# Side-chain changes in a nanobody directed at a DUF7674 protein

The target is a DUF7674 domain-containing protein from Gammaproteobacteria.

Target sequence: MCESRDKFCEDVKAKFPQVKEMVEIEYQKRWADYDEKFYSYTWFEALANAINGEMQKSTDPIKYVDLFDFIRYSYLTGTDDIKQTVDVAFVENLFWLISADKARPYWSVLPETLKDLYVKFHRRTPL

Starting nanobody, numbered sequentially rather than by an antibody scheme: EVQLLESGGGEVQPGGSLRLSCAASGFTLEFRRMSWYRQAPGKQREWVSEIKYGGRTKYAESVKGRFTISRDNAKNTLYLQMSSLRAEDTAVYYCAKGAGSWYPGEAPHWGQGTLVTVKP

The two are predicted to dock like this:
Amino acid sequence: MCESRDKFCEDVKAKFPQVKEMVEIEYQKRWADYDEKFYSYTWFEALANAINGEMQKSTDPIKYVDLFDFIRYSYLTGTDDIKQTVDVAFVENLFWLISADKARPYWSVLPETLKDLYVKFHRRTPL
Amino acid sequence: EVQLLESGGGEVQPGGSLRLSCAASGFTLEFRRMSWYRQAPGKQREWVSEIKYGGRTKYAESVKGRFTISRDNAKNTLYLQMSSLRAEDTAVYYCAKGAGSWYPGEAPHWGQGTLVTVKP
Repeated sequence: MCESRDKFCEDVKAKFPQVKEMVEIEYQKRWADYDEKFYSYTWFEALANAINGEMQKSTDPIKYVDLFDFIRYSYLTGTDDIKQTVDVAFVENLFWLISADKARPYWSVLPETLKDLYVKFHRRTPL
Repeated sequence: EVQLLESGGGEVQPGGSLRLSCAASGFTLEFRRMSWYRQAPGKQREWVSEIKYGGRTKYAESVKGRFTISRDNAKNTLYLQMSSLRAEDTAVYYCAKGAGSWYPGEAPHWGQGTLVTVKP
């Protein structure tokens, strides 16, 4: 169980080293300029953008199934700030600028909990 | 539905000031990345400023020191305070949700825009 957003971020990095490396590149290039302090909330925004980049490249989503399941678990068991981070920083930003064709493989493996959050906010699927 | 409505544009002399507002509905501004963009006649739309989680802000070099982005979470309203305005600041200004400095001309959600004209 994650007690804070910072702990949640560290848990994801520890469990998914390839994801950590991918998101760190995204975070440093685009999110860390002029920022003197690390923000775990912004790391999850960067995670969404990194996954969107993988969709754009047509990377097989099987690589991320365990990540998505861990995020689902963290949403269901986490504190309000963790739930908000999953919902707002991560899920709300998924599929940004992604065509239906490239979204479909990722949507098909996304856990129902995360799909429900997406549809609740966007009132549509990304397909 | 996400809706963004800009206001506060108008004509101003060089060196003048304006405050733009963006009323948001369909979501709360708190915790979301919000941006201002602008599009001058004949130019591509460009990113101007953003406000991020924790109230952190970022500005395009062309506006640093002259523009201030802020938000009032109780009013669900984003602001752009513009000072020391120059003719090159003439543009339609857009409020945007979800985009930031890395998406200089694109955002998932746009307002309709408000025109700022700085007279020569």

All structures and binding effects described here are inferred by computation, not observed in experiments.

## 1. A99G

The change A99G, in the binder's CDR3 loop, is predicted to be helpful relative to the starting design. Neither alanine nor glycine keeps a lasting contact with the target, although binder Y53 in CDR2 now rests against target Y39. Removing the methyl group may free the loop backbone, but the contacts offer no direct explanation. This variant becomes the incumbent, the design on which further changes are made and judged.

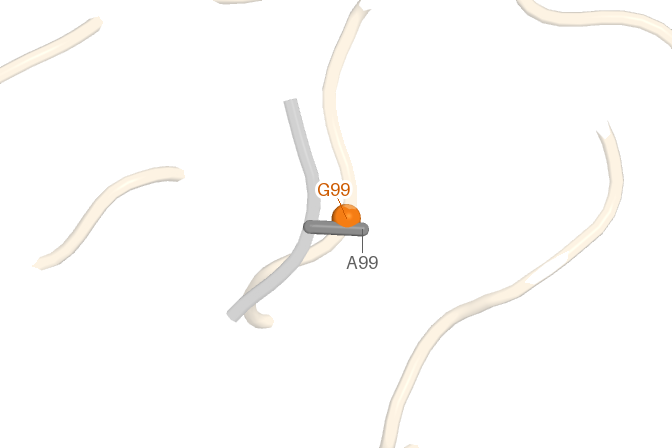
The A99G site, with the old side chain in gray and the new in orange; target residues, blue in close-ups, are too distant to appear here. Throughout, dashed lines are the polar contacts of just the one model drawn; the text follows the consensus of the predictions, so the two can differ.

## 2. W102R

W102R, in CDR3, is predicted to diminish binding greatly. The tryptophan lies against target R30 and W31, whereas the arginine variant cannot be placed reliably on the target. Losing a broad aromatic face and bringing a positive charge near target R30 are both plausible causes. The incumbent keeps its tryptophan.

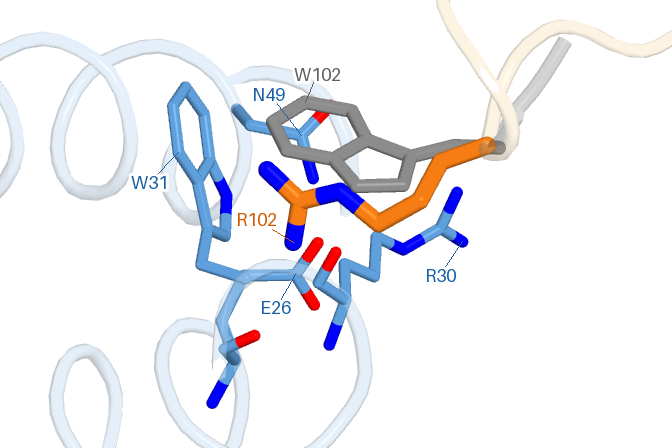
W102R laid onto the earlier design's pose, beside target E26, R30, W31 and N49.

## 3. P108A

With P108A, late in CDR3, the modelled interface improves. Alanine touches target W96 just as proline does, so the ring is dispensable for that contact. Elsewhere, binder W102 gains contact with target E45, while binder Y103 leaves target L97. Releasing proline's backbone constraint may let the loop settle differently. The change is carried forward.

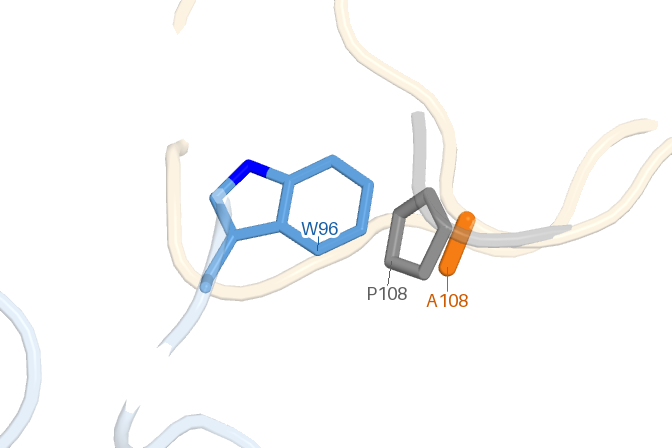
P108A next to target W96.

## 4. G100P and Y103R

The CDR3 changes G100P and Y103R are together predicted to be harmful. Glycine only grazes target N49, N93 and W96, and proline presses against them. Binder position 103 merely brushes target R30, whether it is tyrosine or arginine. Binder F27 gains contact with target F121, and binder W102 loses target E45. This pairing cannot apportion the harm, and neither change is kept.

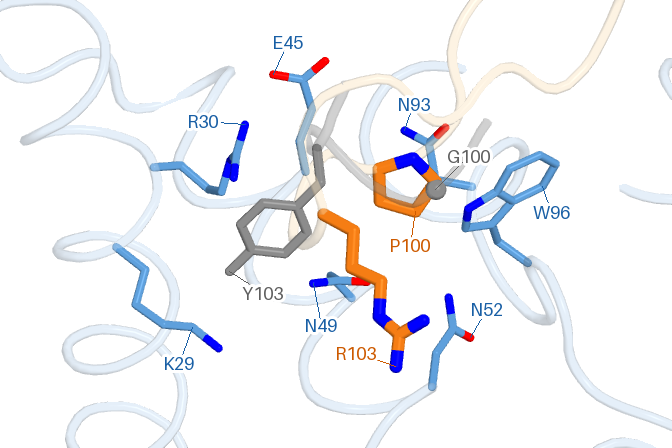
G100P and Y103R, with target residues including R30, N49, N93 and W96.

## 5. G100P and W102Y

When G100P is combined with W102Y, the modelled interface deteriorates. Proline sits against target N93 and W96. The tryptophan covers target R30, W31, T42 and E45; the tyrosine instead meets target R30, E45, A46 and N49, and hydrogen bonds to the backbone of E45 and A46. These new bonds are not enough to make the pair favorable, and the incumbent stands.

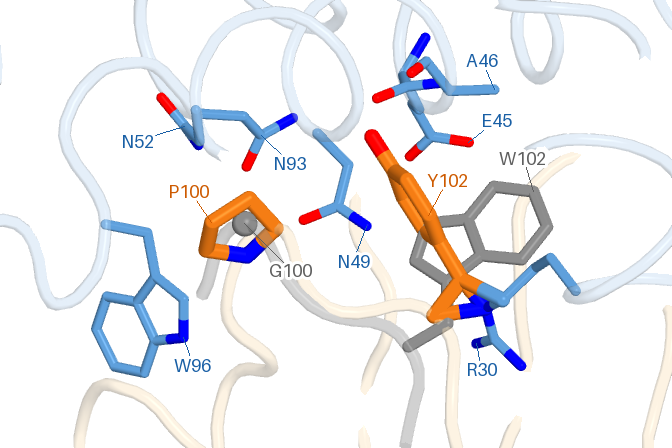
W102Y and G100P among target residues including R30, E45, A46, N93 and W96.

## 6. K52F and G100P

Pairing K52F in CDR2 with G100P is predicted to diminish binding. The lysine has no stable partner on the target, whereas phenylalanine reaches the aromatic target residues W31 and Y34. Proline again meets target N93 and W96. Binder R56 gains contact with target Y34 but gives up its hydrogen bond to target T42. Despite the added aromatic packing, the variant is set aside.

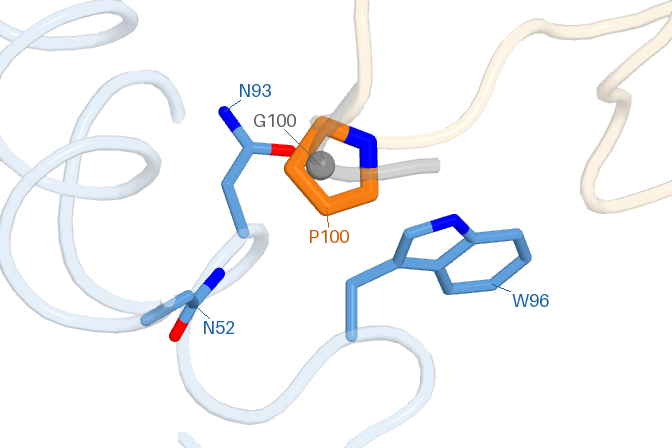
The G100P change with target N52, N93 and W96.

## 7. G100P

On its own, G100P is predicted to be harmful. Proline replaces glycine's faint contacts with firmer ones to target W31, N93 and W96, while binder W102 loses target E45. The loop may need a backbone shape that glycine adopts easily and proline resists. G100P could therefore account for the preceding losses, which leaves the effects of its partner changes unresolved. Glycine stays.

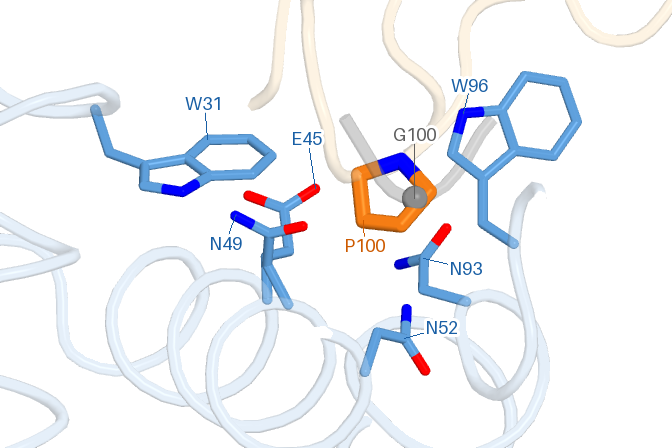
G100P amid target W31, E45, N49, N52, N93 and W96.

## 8. G100L

The modelled interface deteriorates with G100L. Leucine reaches target E45, A48, N49 and N93, and binder E106 gains contact with target L97. Both a rigid ring and a flexible hydrophobic side chain thus add contacts here yet fare worse than glycine. This suggests that small size or backbone freedom matters more than packing at binder position 100. The incumbent is unchanged.

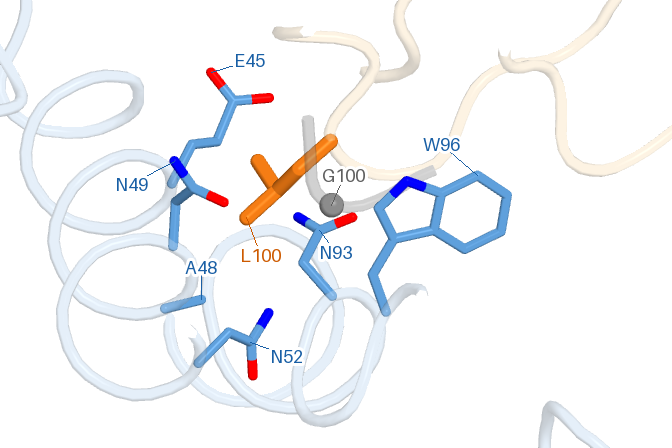
G100L with target E45, A48, N49, N52, N93 and W96.

## 9. Y53V and E106Y

Y53V in CDR2 and E106Y in CDR3 are jointly predicted to be very harmful. In the incumbent, Y53 hydrogen bonds to target R5 and lies against target Y39 and Y41, while E106 only skims target W96 and L97. The variant has no dependable modelled position, so its contacts cannot be read. Valine lacks both the ring and the hydroxyl, making Y53V the likelier cause, though it is not isolated. Both changes are dropped.

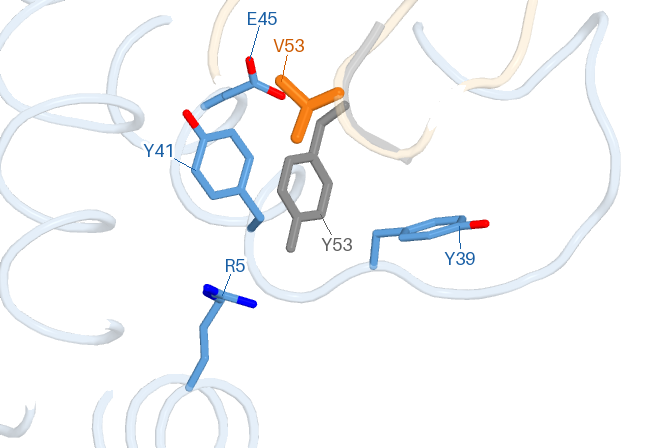
Y53V superimposed on the earlier design's pose, near target R5, Y39, Y41 and E45.

## 10. F31P and W102Y

Together, F31P in CDR1 and W102Y in CDR3 are predicted to boost binding. Binder F31 contacts target Y41 and Q84 and makes a backbone hydrogen bond to Y41. Proline loses that bond but keeps both neighbors and adds target V88, a nonpolar partner suited to its compact ring. At binder position 102, tryptophan's spread over target R30, W31, T42 and E45 shrinks to a light touch on R30.

The contacts do not readily explain the gain, and neither change can take the credit alone. Both enter the incumbent.

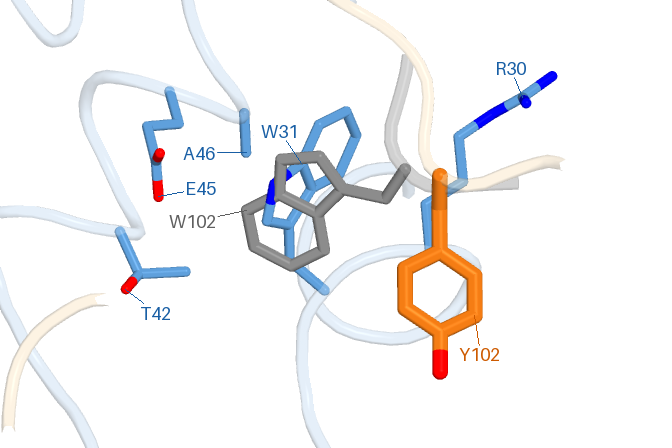
W102Y beside target R30, W31, T42, E45 and A46.

## 11. R56K

R56K, in CDR2, is predicted to diminish binding. Arginine rests on target Y39 and hydrogen bonds to target T42; lysine contacts target Y34, D35 and Y39 without that bond. Target Y34 also gains a hydrogen bond with binder E50 and a contact with binder K52. Since the charge is preserved, arginine's reach and hydrogen-bonding geometry probably matter here. Arginine is retained.

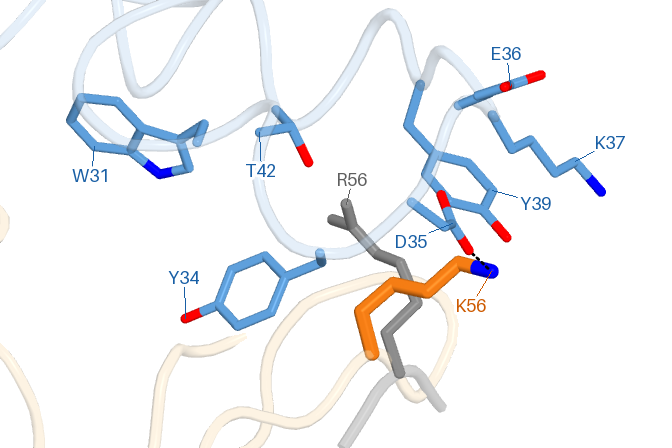
R56K with target residues including Y34, D35, Y39 and T42.

## 12. K52F

Alone, K52F is predicted to be harmless, leaving the design about level with the incumbent. In this background the lysine forms a salt bridge with target D33, which phenylalanine exchanges for packing against target W31 and Y34. The charged and aromatic interactions appear to be of similar worth. With no clear gain, the incumbent keeps lysine.

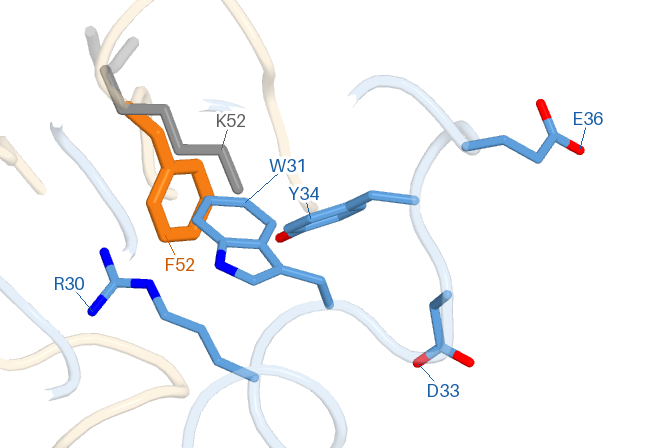
K52F near target R30, W31, D33, Y34 and E36.

## 13. R32K

The modelled interface deteriorates sharply with R32K in CDR1. Arginine lies along target V88 and forms a salt bridge with target E92, but the lysine variant finds no trustworthy placement. A positive charge alone seems insufficient. The longer side chain and flat guanidinium group may be needed to serve both partners at once. The change is discarded.

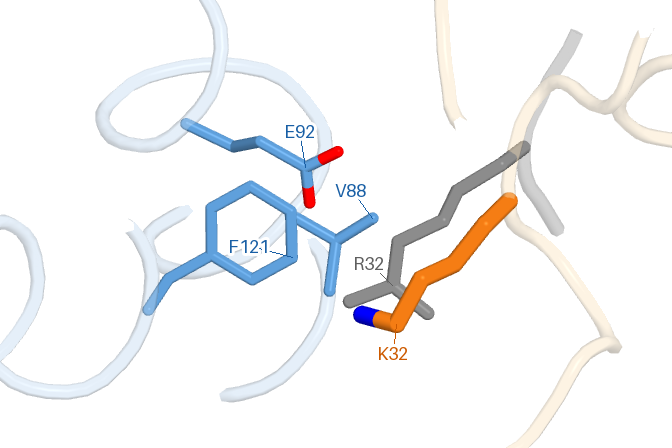
R32K with target V88, E92 and F121.

## 14. R32Y

R32Y is predicted to be strongly harmful. Again the complex cannot be modelled with confidence. Tyrosine could in principle cover target V88, but it cannot replace the salt bridge to target E92. Taken with the lysine result, this suggests that the site requires both the charge and the shape of arginine, which remains in place.

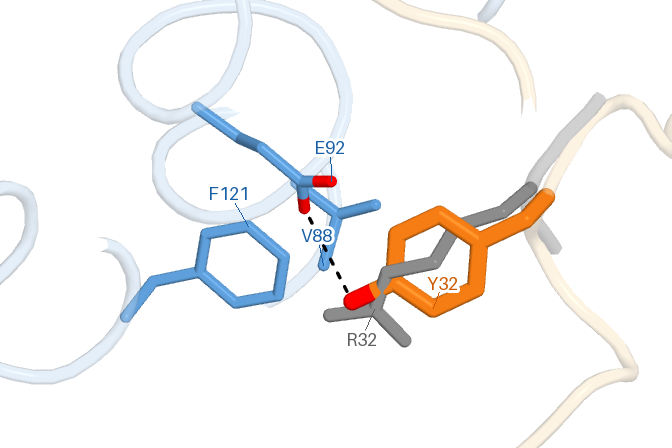
R32Y with target V88, E92 and F121.

## 15. Y53V and E106Y

Applied to the incumbent that now carries P31 and Y102, Y53V and E106Y are predicted to diminish binding severely. The binder shifts on the target. Valine still touches target Y41 but loses target Y39 and R5, including the hydrogen bond. At binder position 106, tyrosine contacts target W96 and L97, where glutamate contacts only L97. The losses again point toward Y53V, though E106Y may contribute. Neither is adopted.

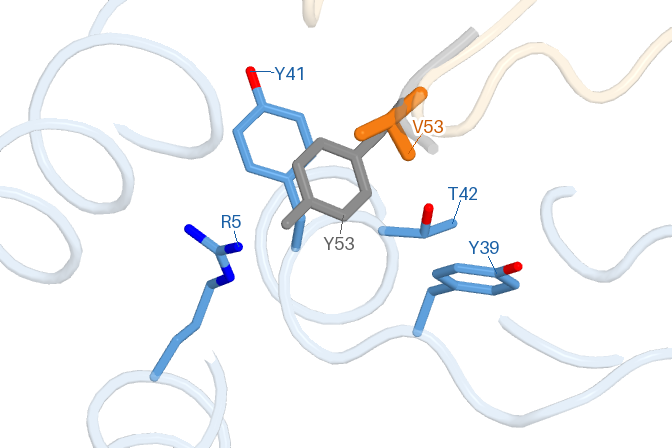
Y53V beside target R5, Y39, Y41 and T42.

## 16. R56Y

Under R56Y the modelled interface deteriorates. Arginine's contact with target Y39 and hydrogen bond to target T42 give way to tyrosine contacts with target D33 and D35. The binder changes position, and its F27 meets target F121. A neutral ring probably suits this acidic loop less well, but the lost bond to T42 is what the tyrosine and lysine variants share. The incumbent stands.

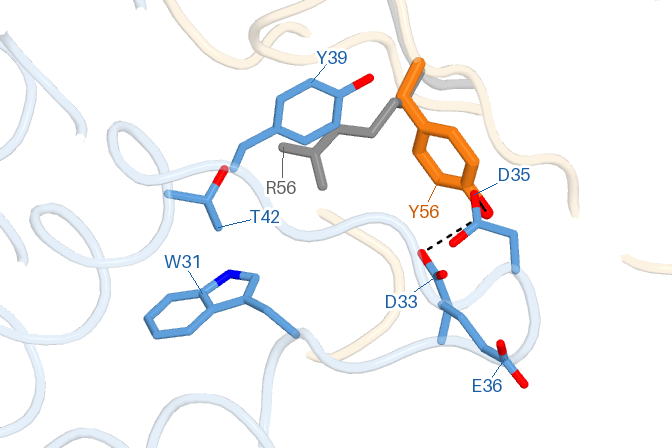
R56Y among target W31, D33, D35, E36, Y39 and T42.

## 17. G98A

G98A, in CDR3, is predicted to boost binding. Neither residue makes a persistent contact with the target, but binder R33 gains packing against target W31. The effect seems indirect, perhaps because the added methyl group steadies the base of the loop. The change is kept.

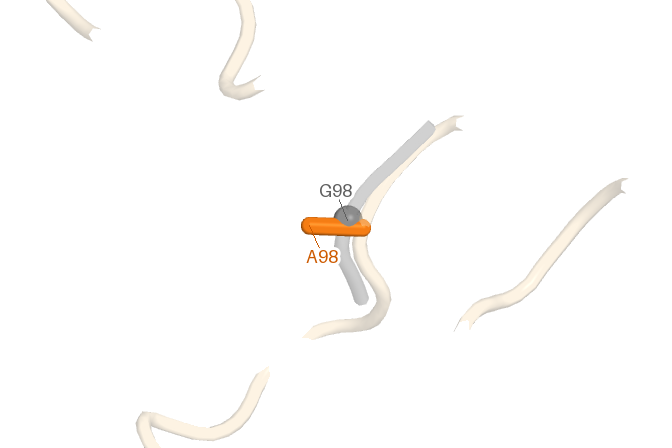
The G98A site, with no target residue near enough to be drawn.

## The resulting design and what the target favors

The best design overall carries F31P, G98A, A99G, W102Y and P108A. It is predicted to bind far better than the starting nanobody, and its interface is modelled with confidence.

Final sequence: EVQLLESGGGEVQPGGSLRLSCAASGFTLEPRRMSWYRQAPGKQREWVSEIKYGGRTKYAESVKGRFTISRDNAKNTLYLQMSSLRAEDTAVYYCAKAGGSYYPGEAAHWGQGTLVTVKP

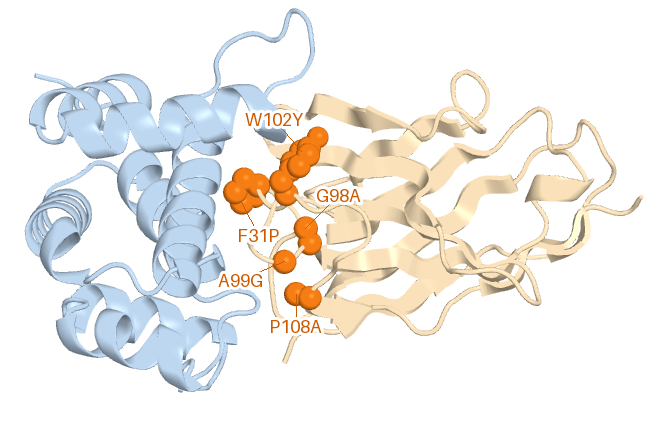
The whole final complex, with the target in pale blue, the binder in pale orange and the side chains that differ from the start as orange spheres.

The predictions favor positively charged binder residues facing the target's acidic ones. Binder R32 and K97 form salt bridges with target E92, binder K52 and K58 pair with target D33, and binder R56 pairs with target E36 while hydrogen bonding to target T42. Arginine is preferred over lysine and tyrosine at position 56, and strongly so at position 32. Position 52 is more permissive and accepts phenylalanine.

Packing against the target's rings and nonpolar side chains supplies much of the rest. Binder Y53 lies on target Y39 and Y41 and hydrogen bonds to target R5, so a ring with a hydroxyl appears to suit it, although its replacement is only tested alongside E106Y. Position 102 favors an aromatic residue over arginine; in the final model its tyrosine contacts target R30 and W31 and hydrogen bonds to the R30 backbone. Binder P31, adopted together with Y102, fits against target Y41, Q84 and V88, while binder V2 and K97 cover target F121.

Elsewhere in CDR3, the predictions favor small residues: alanine at 98, glycine at 99 and 100, and alanine at 108, which joins binder S101 in contacting target W96. They disfavor proline or leucine at position 100, where extra contacts come with weaker predicted binding.